The target is an ASCH domain-containing protein from Candidatus Pacearchaeota.

Target sequence: MKIKSSKPIGKIVKGDKMKVNGKELVVDAHYVFEDYKTTKEMLIELYDPKAKEDAGDFQLRYFDDQVEDTIKFYELKVIVYEDVEIKSLEW

Starting nanobody, numbered sequentially along the chain: QWQLVESGGGLVQAGGSLRLSCTASGFTVEDYYMGWYRQTAGNEREWVAFILRGGRTRYADSVKGRFTISRDNAKNTVYLQMNSLKPEDTAVYYCAALLNFLQLVSWGQGTPVTVSS

Co-folded model of the target and the binder:
Amino acid sequence: MKIKSSKPIGKIVKGDKMKVNGKELVVDAHYVFEDYKTTKEMLIELYDPKAKEDAGDFQLRYFDDQVEDTIKFYELKVIVYEDVEIKSLEW
Amino acid sequence: QWQLVESGGGLVQAGGSLRLSCTASGFTVEDYYMGWYRQTAGNEREWVAFILRGGRTRYADSVKGRFTISRDNAKNTVYLQMNSLKPEDTAVYYCAALLNFLQLVSWGQGTPVTVSS
Repeated sequence: MKIKSSKPIGKIVKGDKMKVNGKELVVDAHYVFEDYKTTKEMLIELYDPKAKEDAGDFQLRYFDDQVEDTIKFYELKVIVYEDVEIKSLEW
Repeated sequence: QWQLVESGGGLVQAGGSLRLSCTASGFTVEDYYMGWYRQTAGNEREWVAFILRGGRTRYADSVKGRFTISRDNAKNTVYLQMNSLKPEDTAVYYCAALLNFLQLVSWGQGTPVTVSS
């Protein structure tokens, strides 16, 4: 997995852009999914502004104490998010 | 104690409109994915619409272009605006709170909608 970052992932906010597997996506939300005692599981909602209706919605999920080791990418299929392997991630 | 209370259902003529409301207590709707489901007698509940925490929406093909889900965070309420209603839309409508993978966490008792021809 190749990662390039212009700022800490925790500083990403709504309206920022992220590129995942060569696709440019827009951040729609970034929030705590679950707060554990020693770490937080974070979630970023993303969308493809060029996608057709009912397509192009995604998530990144990561643990904030081990970002690169835990980050996963998901694509929304109708009503289920499905895991997608990250090959490259840039912001 | 978590509760979801649906209202706004009733009897309406085909081609008409209804707005369903879902008010939450015990939790904040903004912190969950919110959705609407519907159920006819003898069938499983079917998904109608979702609104994600960021505000993006998704619809079942059967209602696309006719129904609109929305959220008012100040009132802790989710709405389903139903336009151009058809007899096939007759069902009990349920509001639902879901986790980030669209896992159902809670839902209300339902509000019946009848669309007459």

Every structure here is a computed model, and every binding outcome is a prediction drawn from such models, not a measurement.

## Round 1: R58Y

Problem: What happens when R58Y puts an aromatic ring in place of an arginine in the binder's CDR2?

Solution: Predicted affinity falls, and the starting design remains the incumbent. Binder R58 forms a salt bridge with target D57, hydrogen-bonds to the backbone of target D54, and rests against both residues and L76. The variant cannot be placed reliably, but tyrosine's lack of positive charge is a plausible handicap beside these aspartates.

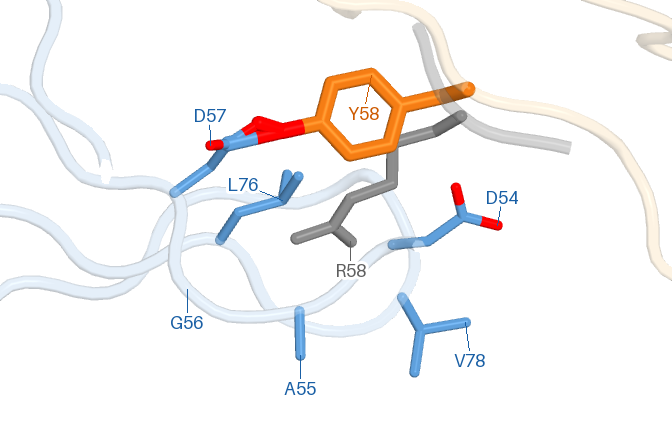
R58Y is shown with the old side chain in gray, the new one in orange, and target residues, including D54, D57 and L76, in blue. Dashes in these pictures mark polar contacts in a single prediction; the text goes by what most predictions agree on, which may be fewer bonds.

## Round 2: R58N

Problem: How does a small polar amide, R58N, fare at the same CDR2 position?

Solution: It ranks lower and is dropped. The model is unsure how this variant sits. Asparagine can donate hydrogen bonds, but it is neutral and probably too short to span target D54, D57 and L76 as arginine does.

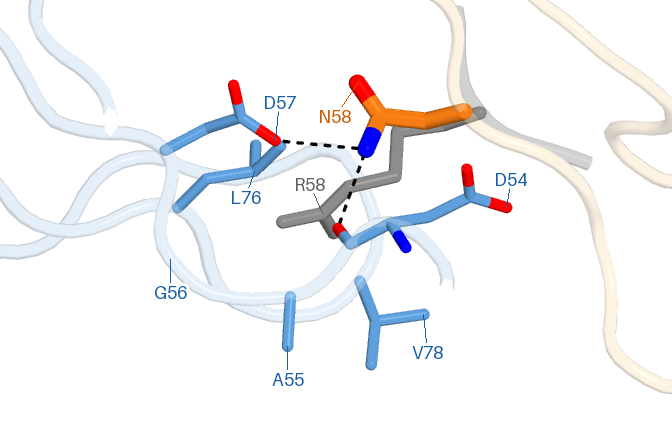
R58N appears beside target D54, D57 and L76.

## Round 3: L99R

Problem: L99R exchanges a hydrophobic CDR3 residue for a charged one. Does computed binding change?

Solution: It stays about level, so the incumbent keeps leucine. Binder L99 has no consistent partner in this pose, whereas R99 forms a salt bridge with target E34. The cost of drawing the charges out of water may offset their attraction.

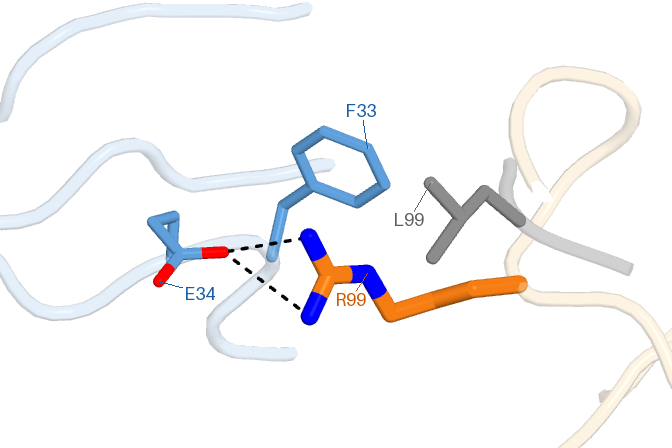
L99R is drawn with target F33 and E34.

## Round 4: N100D

Problem: What follows when N100D turns a CDR3 amide into an acid of similar shape?

Solution: The predicted effect is negative, and the incumbent stands. Binder N100 lies against target F33, while the variant has no dependable placement. A carboxylate may be poorly suited to lying against a nonpolar ring, particularly on an already acidic surface.

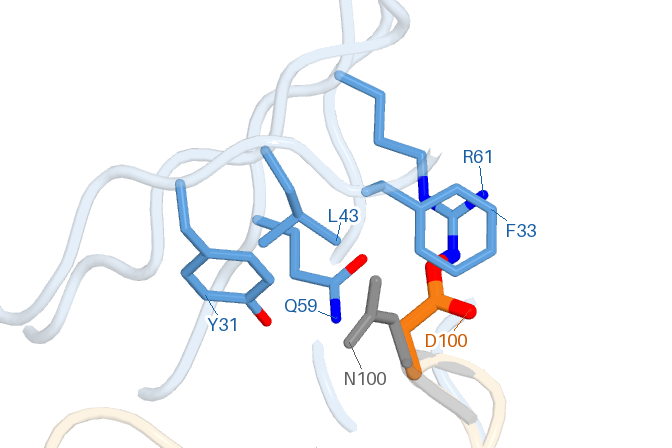
N100D is shown near target Y31, F33 and R61.

## Round 5: R58Q

Problem: Glutamine reaches farther than asparagine. What does R58Q do in CDR2?

Solution: Computed binding goes down, and arginine stays. No trustworthy complex emerges, and a neutral amide cannot reproduce the salt bridge to target D57. With tyrosine, asparagine and glutamine all ranking lower, loss of the charged guanidinium group is the simplest shared explanation.

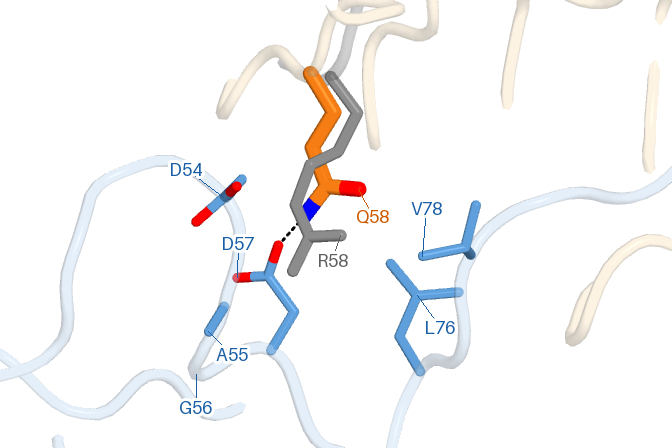
R58Q is pictured with target D54, D57 and L76.

## Round 6: R56I

Problem: R56I replaces another CDR2 arginine with a branched hydrocarbon. How does it rank?

Solution: It ranks below the incumbent and is set aside. Binder R56 lies along target D28, Y47 and D57, pairing its charge with D57. The variant's position is uncertain, but isoleucine offers neither charge nor side-chain hydrogen bonds to this acidic patch, which may explain the decline.

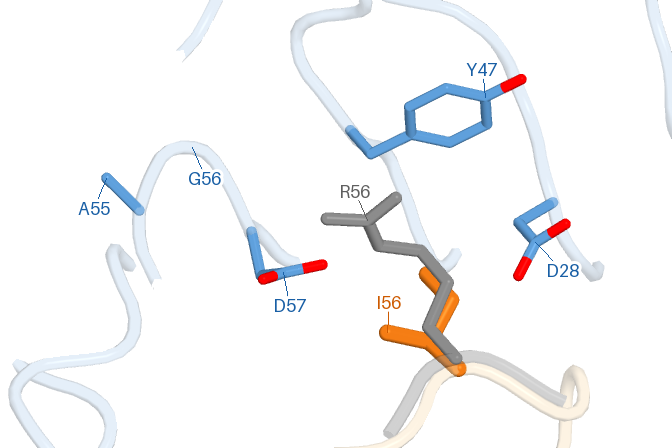
R56I is laid onto the earlier design's pose, beside target D28, Y47 and D57.

## Round 7: L52Y

Problem: What is the effect of enlarging a CDR2 leucine through L52Y?

Solution: The edit is predicted to be damaging and is not kept. Binder L52 only grazes target E45 and Y81, and with tyrosine the model finds no convincing arrangement. Light contact need not mean spare room: the rigid ring may crowd the interface or its own loop.

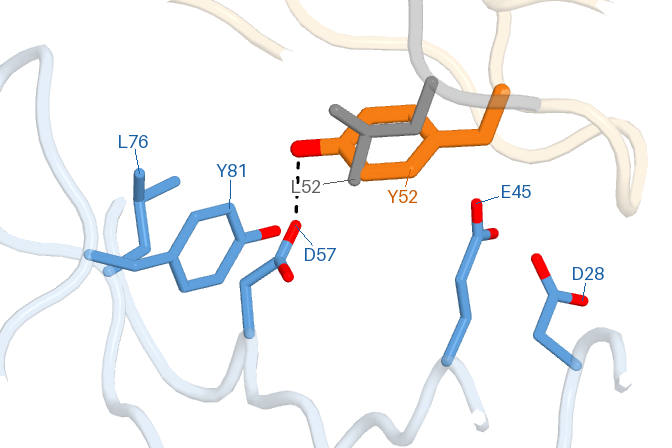
L52Y is shown among target E45, D57 and Y81.

## Round 8: R56V

Problem: How does the design respond to a compact nonpolar residue in CDR2, R56V?

Solution: Predicted affinity falls, leaving the incumbent in place. Valine's contacts cannot be assigned with confidence. Like isoleucine, it cannot form arginine's salt bridge with target D57, and it has even less length to extend toward target D28 and Y47.

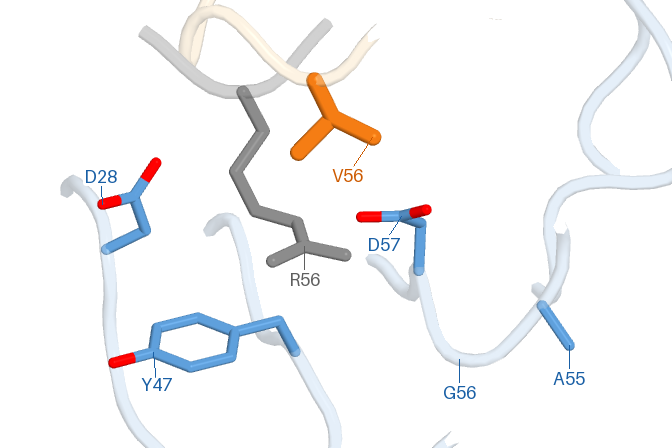
R56V appears with target D28, Y47 and D57.

## Round 9: R53D

Problem: R53D reverses a charge in CDR2. What is the predicted effect?

Solution: It is negative, and the edit is discarded. Binder R53 leans on target Y31, and its backbone hydrogen-bonds to target E45. The variant's geometry is unresolved, but aspartate would plausibly give up the contact with the ring while bringing a repelling charge near E45.

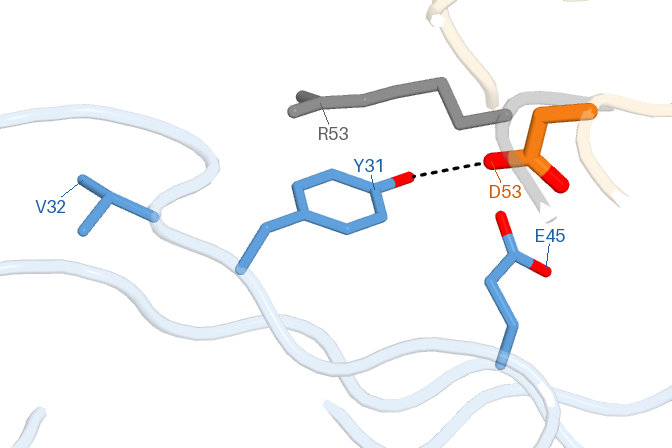
R53D is drawn beside target Y31, V32 and E45.

## Round 10: R53N

Problem: What if the same CDR2 position becomes neutral, through R53N?

Solution: This variant also ranks lower, so arginine is retained. Again the modelled complex is unreliable. Repulsion cannot account for both replacements, which suggests that arginine itself contributes, through its long reach across target Y31 or its positive charge near target E45.

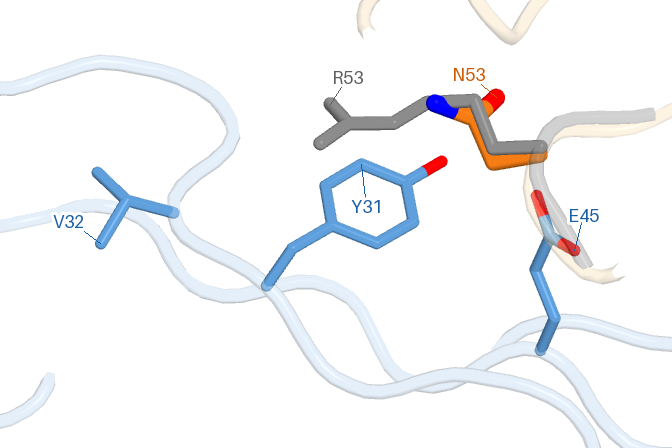
R53N is pictured next to target Y31, V32 and E45.

## Round 11: R56H

Problem: R56H brings a polar ring into CDR2. How does it compare with the incumbent?

Solution: Computed binding goes down, and the edit is left behind. The model settles on no clear binding mode. Histidine is shorter than arginine and mostly uncharged at neutral pH, so, like isoleucine and valine, it probably cannot replace the ionic link to target D57.

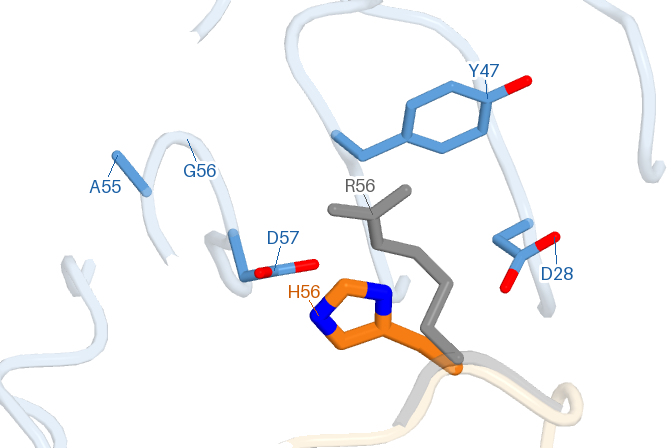
R56H is overlaid on the earlier design's pose, with target D28, Y47 and D57.

## Round 12: L52I

Problem: L52I moves a branch in a CDR2 side chain without altering its size. What results?

Solution: The edit is predicted to be tolerated, with no gain to unseat the incumbent. Leucine brushes target E45 and Y81, isoleucine brushes only E45, and the backbone hydrogen bond from binder G54 to target K14 disappears. Set beside L52Y, this suggests that modest aliphatic size matters more here than exact branching.

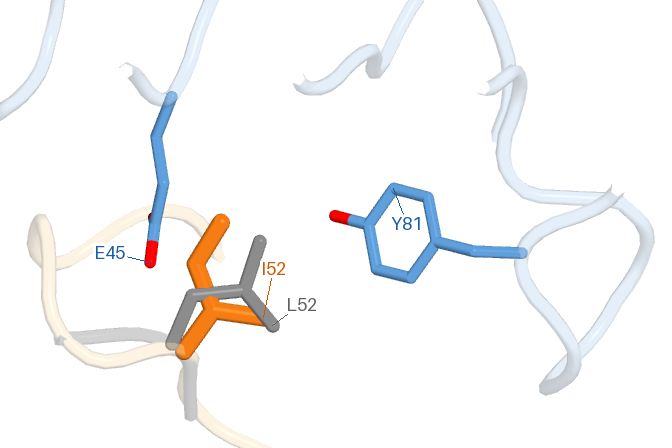
L52I is shown with target E45 and Y81.

## Round 13: Y33H

Problem: In CDR1, Y33H substitutes a smaller polar ring. Where does it rank?

Solution: It ranks about even, and tyrosine is kept. Binder Y33 hydrogen-bonds to target Y31, E45 and Q59 and presses against E45. Histidine preserves only the bond to E45, while binder L102 gains contact with target Y81. The E45 bond may be the one that matters, or the new contact may compensate for the losses.

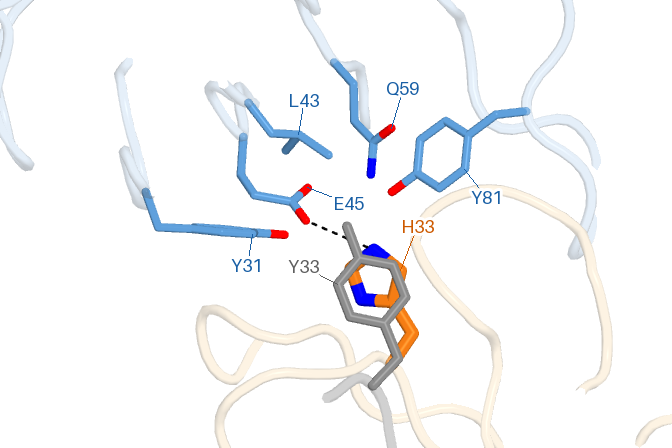
Y33H appears among target Y31, E45, Q59 and Y81.

## Round 14: V105L

Problem: V105L lengthens a hydrophobic CDR3 side chain by one carbon. What happens to predicted affinity?

Solution: It rises sharply, and this variant becomes the incumbent. Neither valine nor leucine makes lasting contact with the target, but the binder shifts its pose. Binder R53 gains a salt bridge to target E45, binder R56 gains one to target D28, and binder Y33 trades its hydrogen bond with target Q59 for one with Y81.

Meanwhile, binder F50 leaves target I79, and the backbone of binder G54 releases target K14. The benefit seems indirect: leucine may alter how CDR3 sits, letting the CDR2 arginines meet the target's acids more fully. The contacts do not reveal how the shift arises.

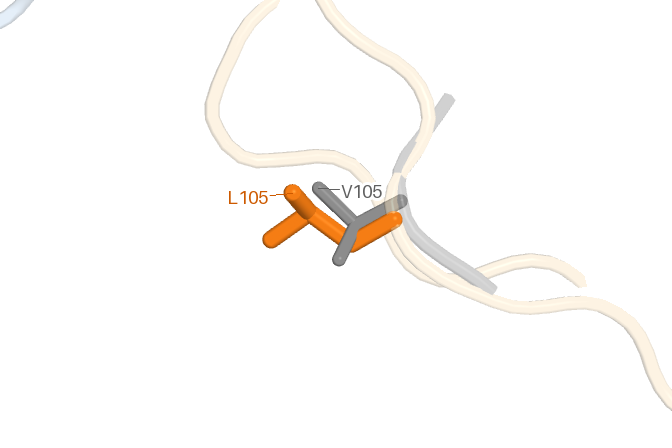
V105L is shown with the old binder laid onto the new pose and no target residue near enough to draw.

## Round 15: L99R

Problem: L99R is now made in a CDR3 that carries V105L. What does it do in this setting?

Solution: It is predicted to be severely damaging, and the incumbent holds. In the shifted pose, binder L99 nestles against target Y31 and F33. Arginine keeps the F33 contact and bridges to target E34, but gives up Y31. Binder R53 and R56 lose their salt bridges to target E45 and D28, respectively, and binder L52 parts from target D57.

Contacts of the starting design return, linking binder Y33, F50 and G54 to target Q59, I79 and K14, respectively. The edit thus appears to undo the shift, which would explain why it is neutral in round 3 and costly here.

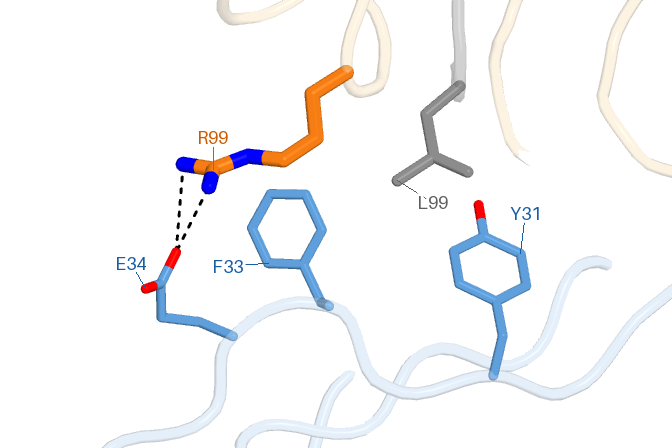
L99R is drawn against target Y31, F33 and E34.

## Round 16: G54N

Problem: G54N adds an amide side chain at a flexible CDR2 glycine. How does the design fare?

Solution: The edit is predicted to be advantageous and joins V105L in a new incumbent. Binder G54 only skims target D28, whereas N54 hydrogen-bonds to target D57. Binder R56 gains hydrogen bonds to the backbone of target K52 and A55, giving up its salt bridge to D28 and its contact with Y47. Binder F50 regains target I79, and binder Y33 loses its bond to target Y81.

An amide donor suits a carboxylate, so the direct bond to D57 probably helps, although its share cannot be separated from the surrounding rearrangement.

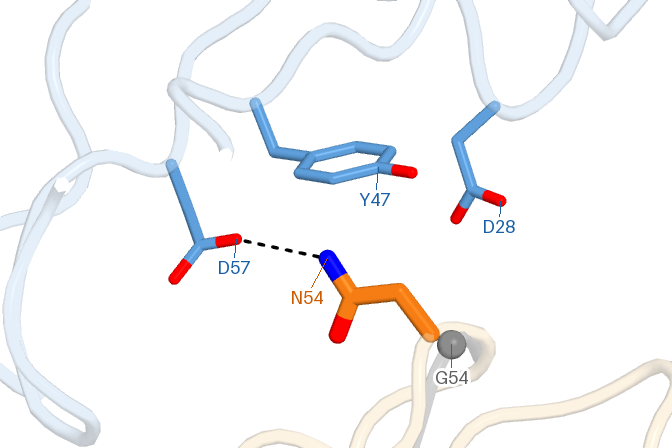
G54N is pictured with target D28, Y47 and D57.

## Round 17: R56I

Problem: With asparagine now nearby in CDR2, what is the outcome of R56I?

Solution: Computed binding drops steeply, and the incumbent is unchanged. Binder R56 now lies against target D57, forms a salt bridge with it, and hydrogen-bonds to the backbone of target K52 and A55. The variant yields no credible pose. Isoleucine's side chain can supply none of these polar links, the likely reason for the loss.

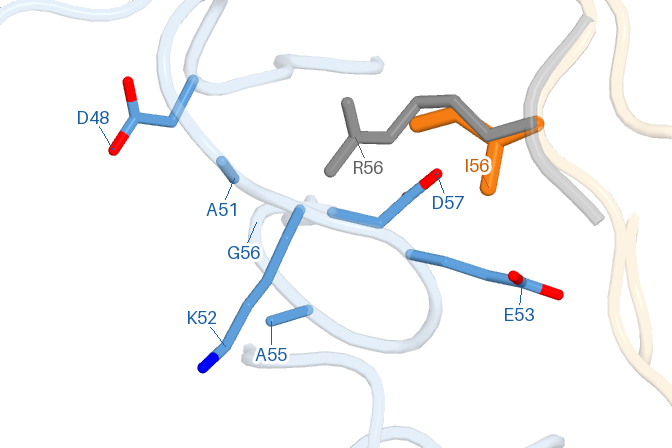
R56I appears beside target K52, A55 and D57.

## What the predictions favor

The best design overall is G54N/V105L, which ranks far higher than the start and has a confidently modelled interface.

Final sequence: QWQLVESGGGLVQAGGSLRLSCTASGFTVEDYYMGWYRQTAGNEREWVAFILRNGRTRYADSVKGRFTISRDNAKNTVYLQMNSLKPEDTAVYYCAALLNFLQLLSWGQGTPVTVSS

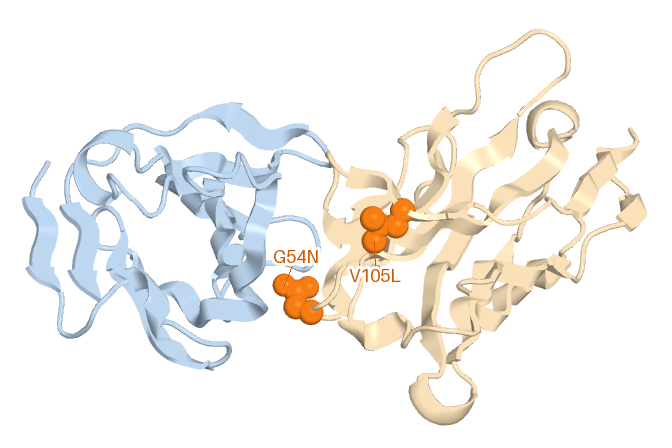
The whole final complex is shown with the target in pale blue, the binder in pale orange and the G54N/V105L side chains as orange spheres.

The predictions favor a positively charged CDR2, rich in hydrogen-bond donors, facing the target's acidic strands and adjoining loop. Target D57 is the hub, taking salt bridges from binder R56 and R58 and a hydrogen bond from N54. Target E45 pairs with binder R53 and hydrogen-bonds to binder Y33, where histidine is tolerated in the starting design. Binder T57 adds hydrogen bonds to target E53.

Around this polar center, the models place nonpolar side chains on the target's hydrophobic and aromatic patches. Binder W47 and F50 meet target I79, and binder F101 covers target L76, I79 and Y81. Binder L99, N100, L102 and Q103 engage the patch formed by target Y31 and F33. Leucine is favored at binder position 105, apparently for its influence on the pose, and a medium aliphatic residue suits position 52.

The predictions argue against replacing binder R53, R56 or R58, putting a bulky ring at position 52 or an acid at 100, and introducing arginine at 99 once leucine is seated on the target's rings.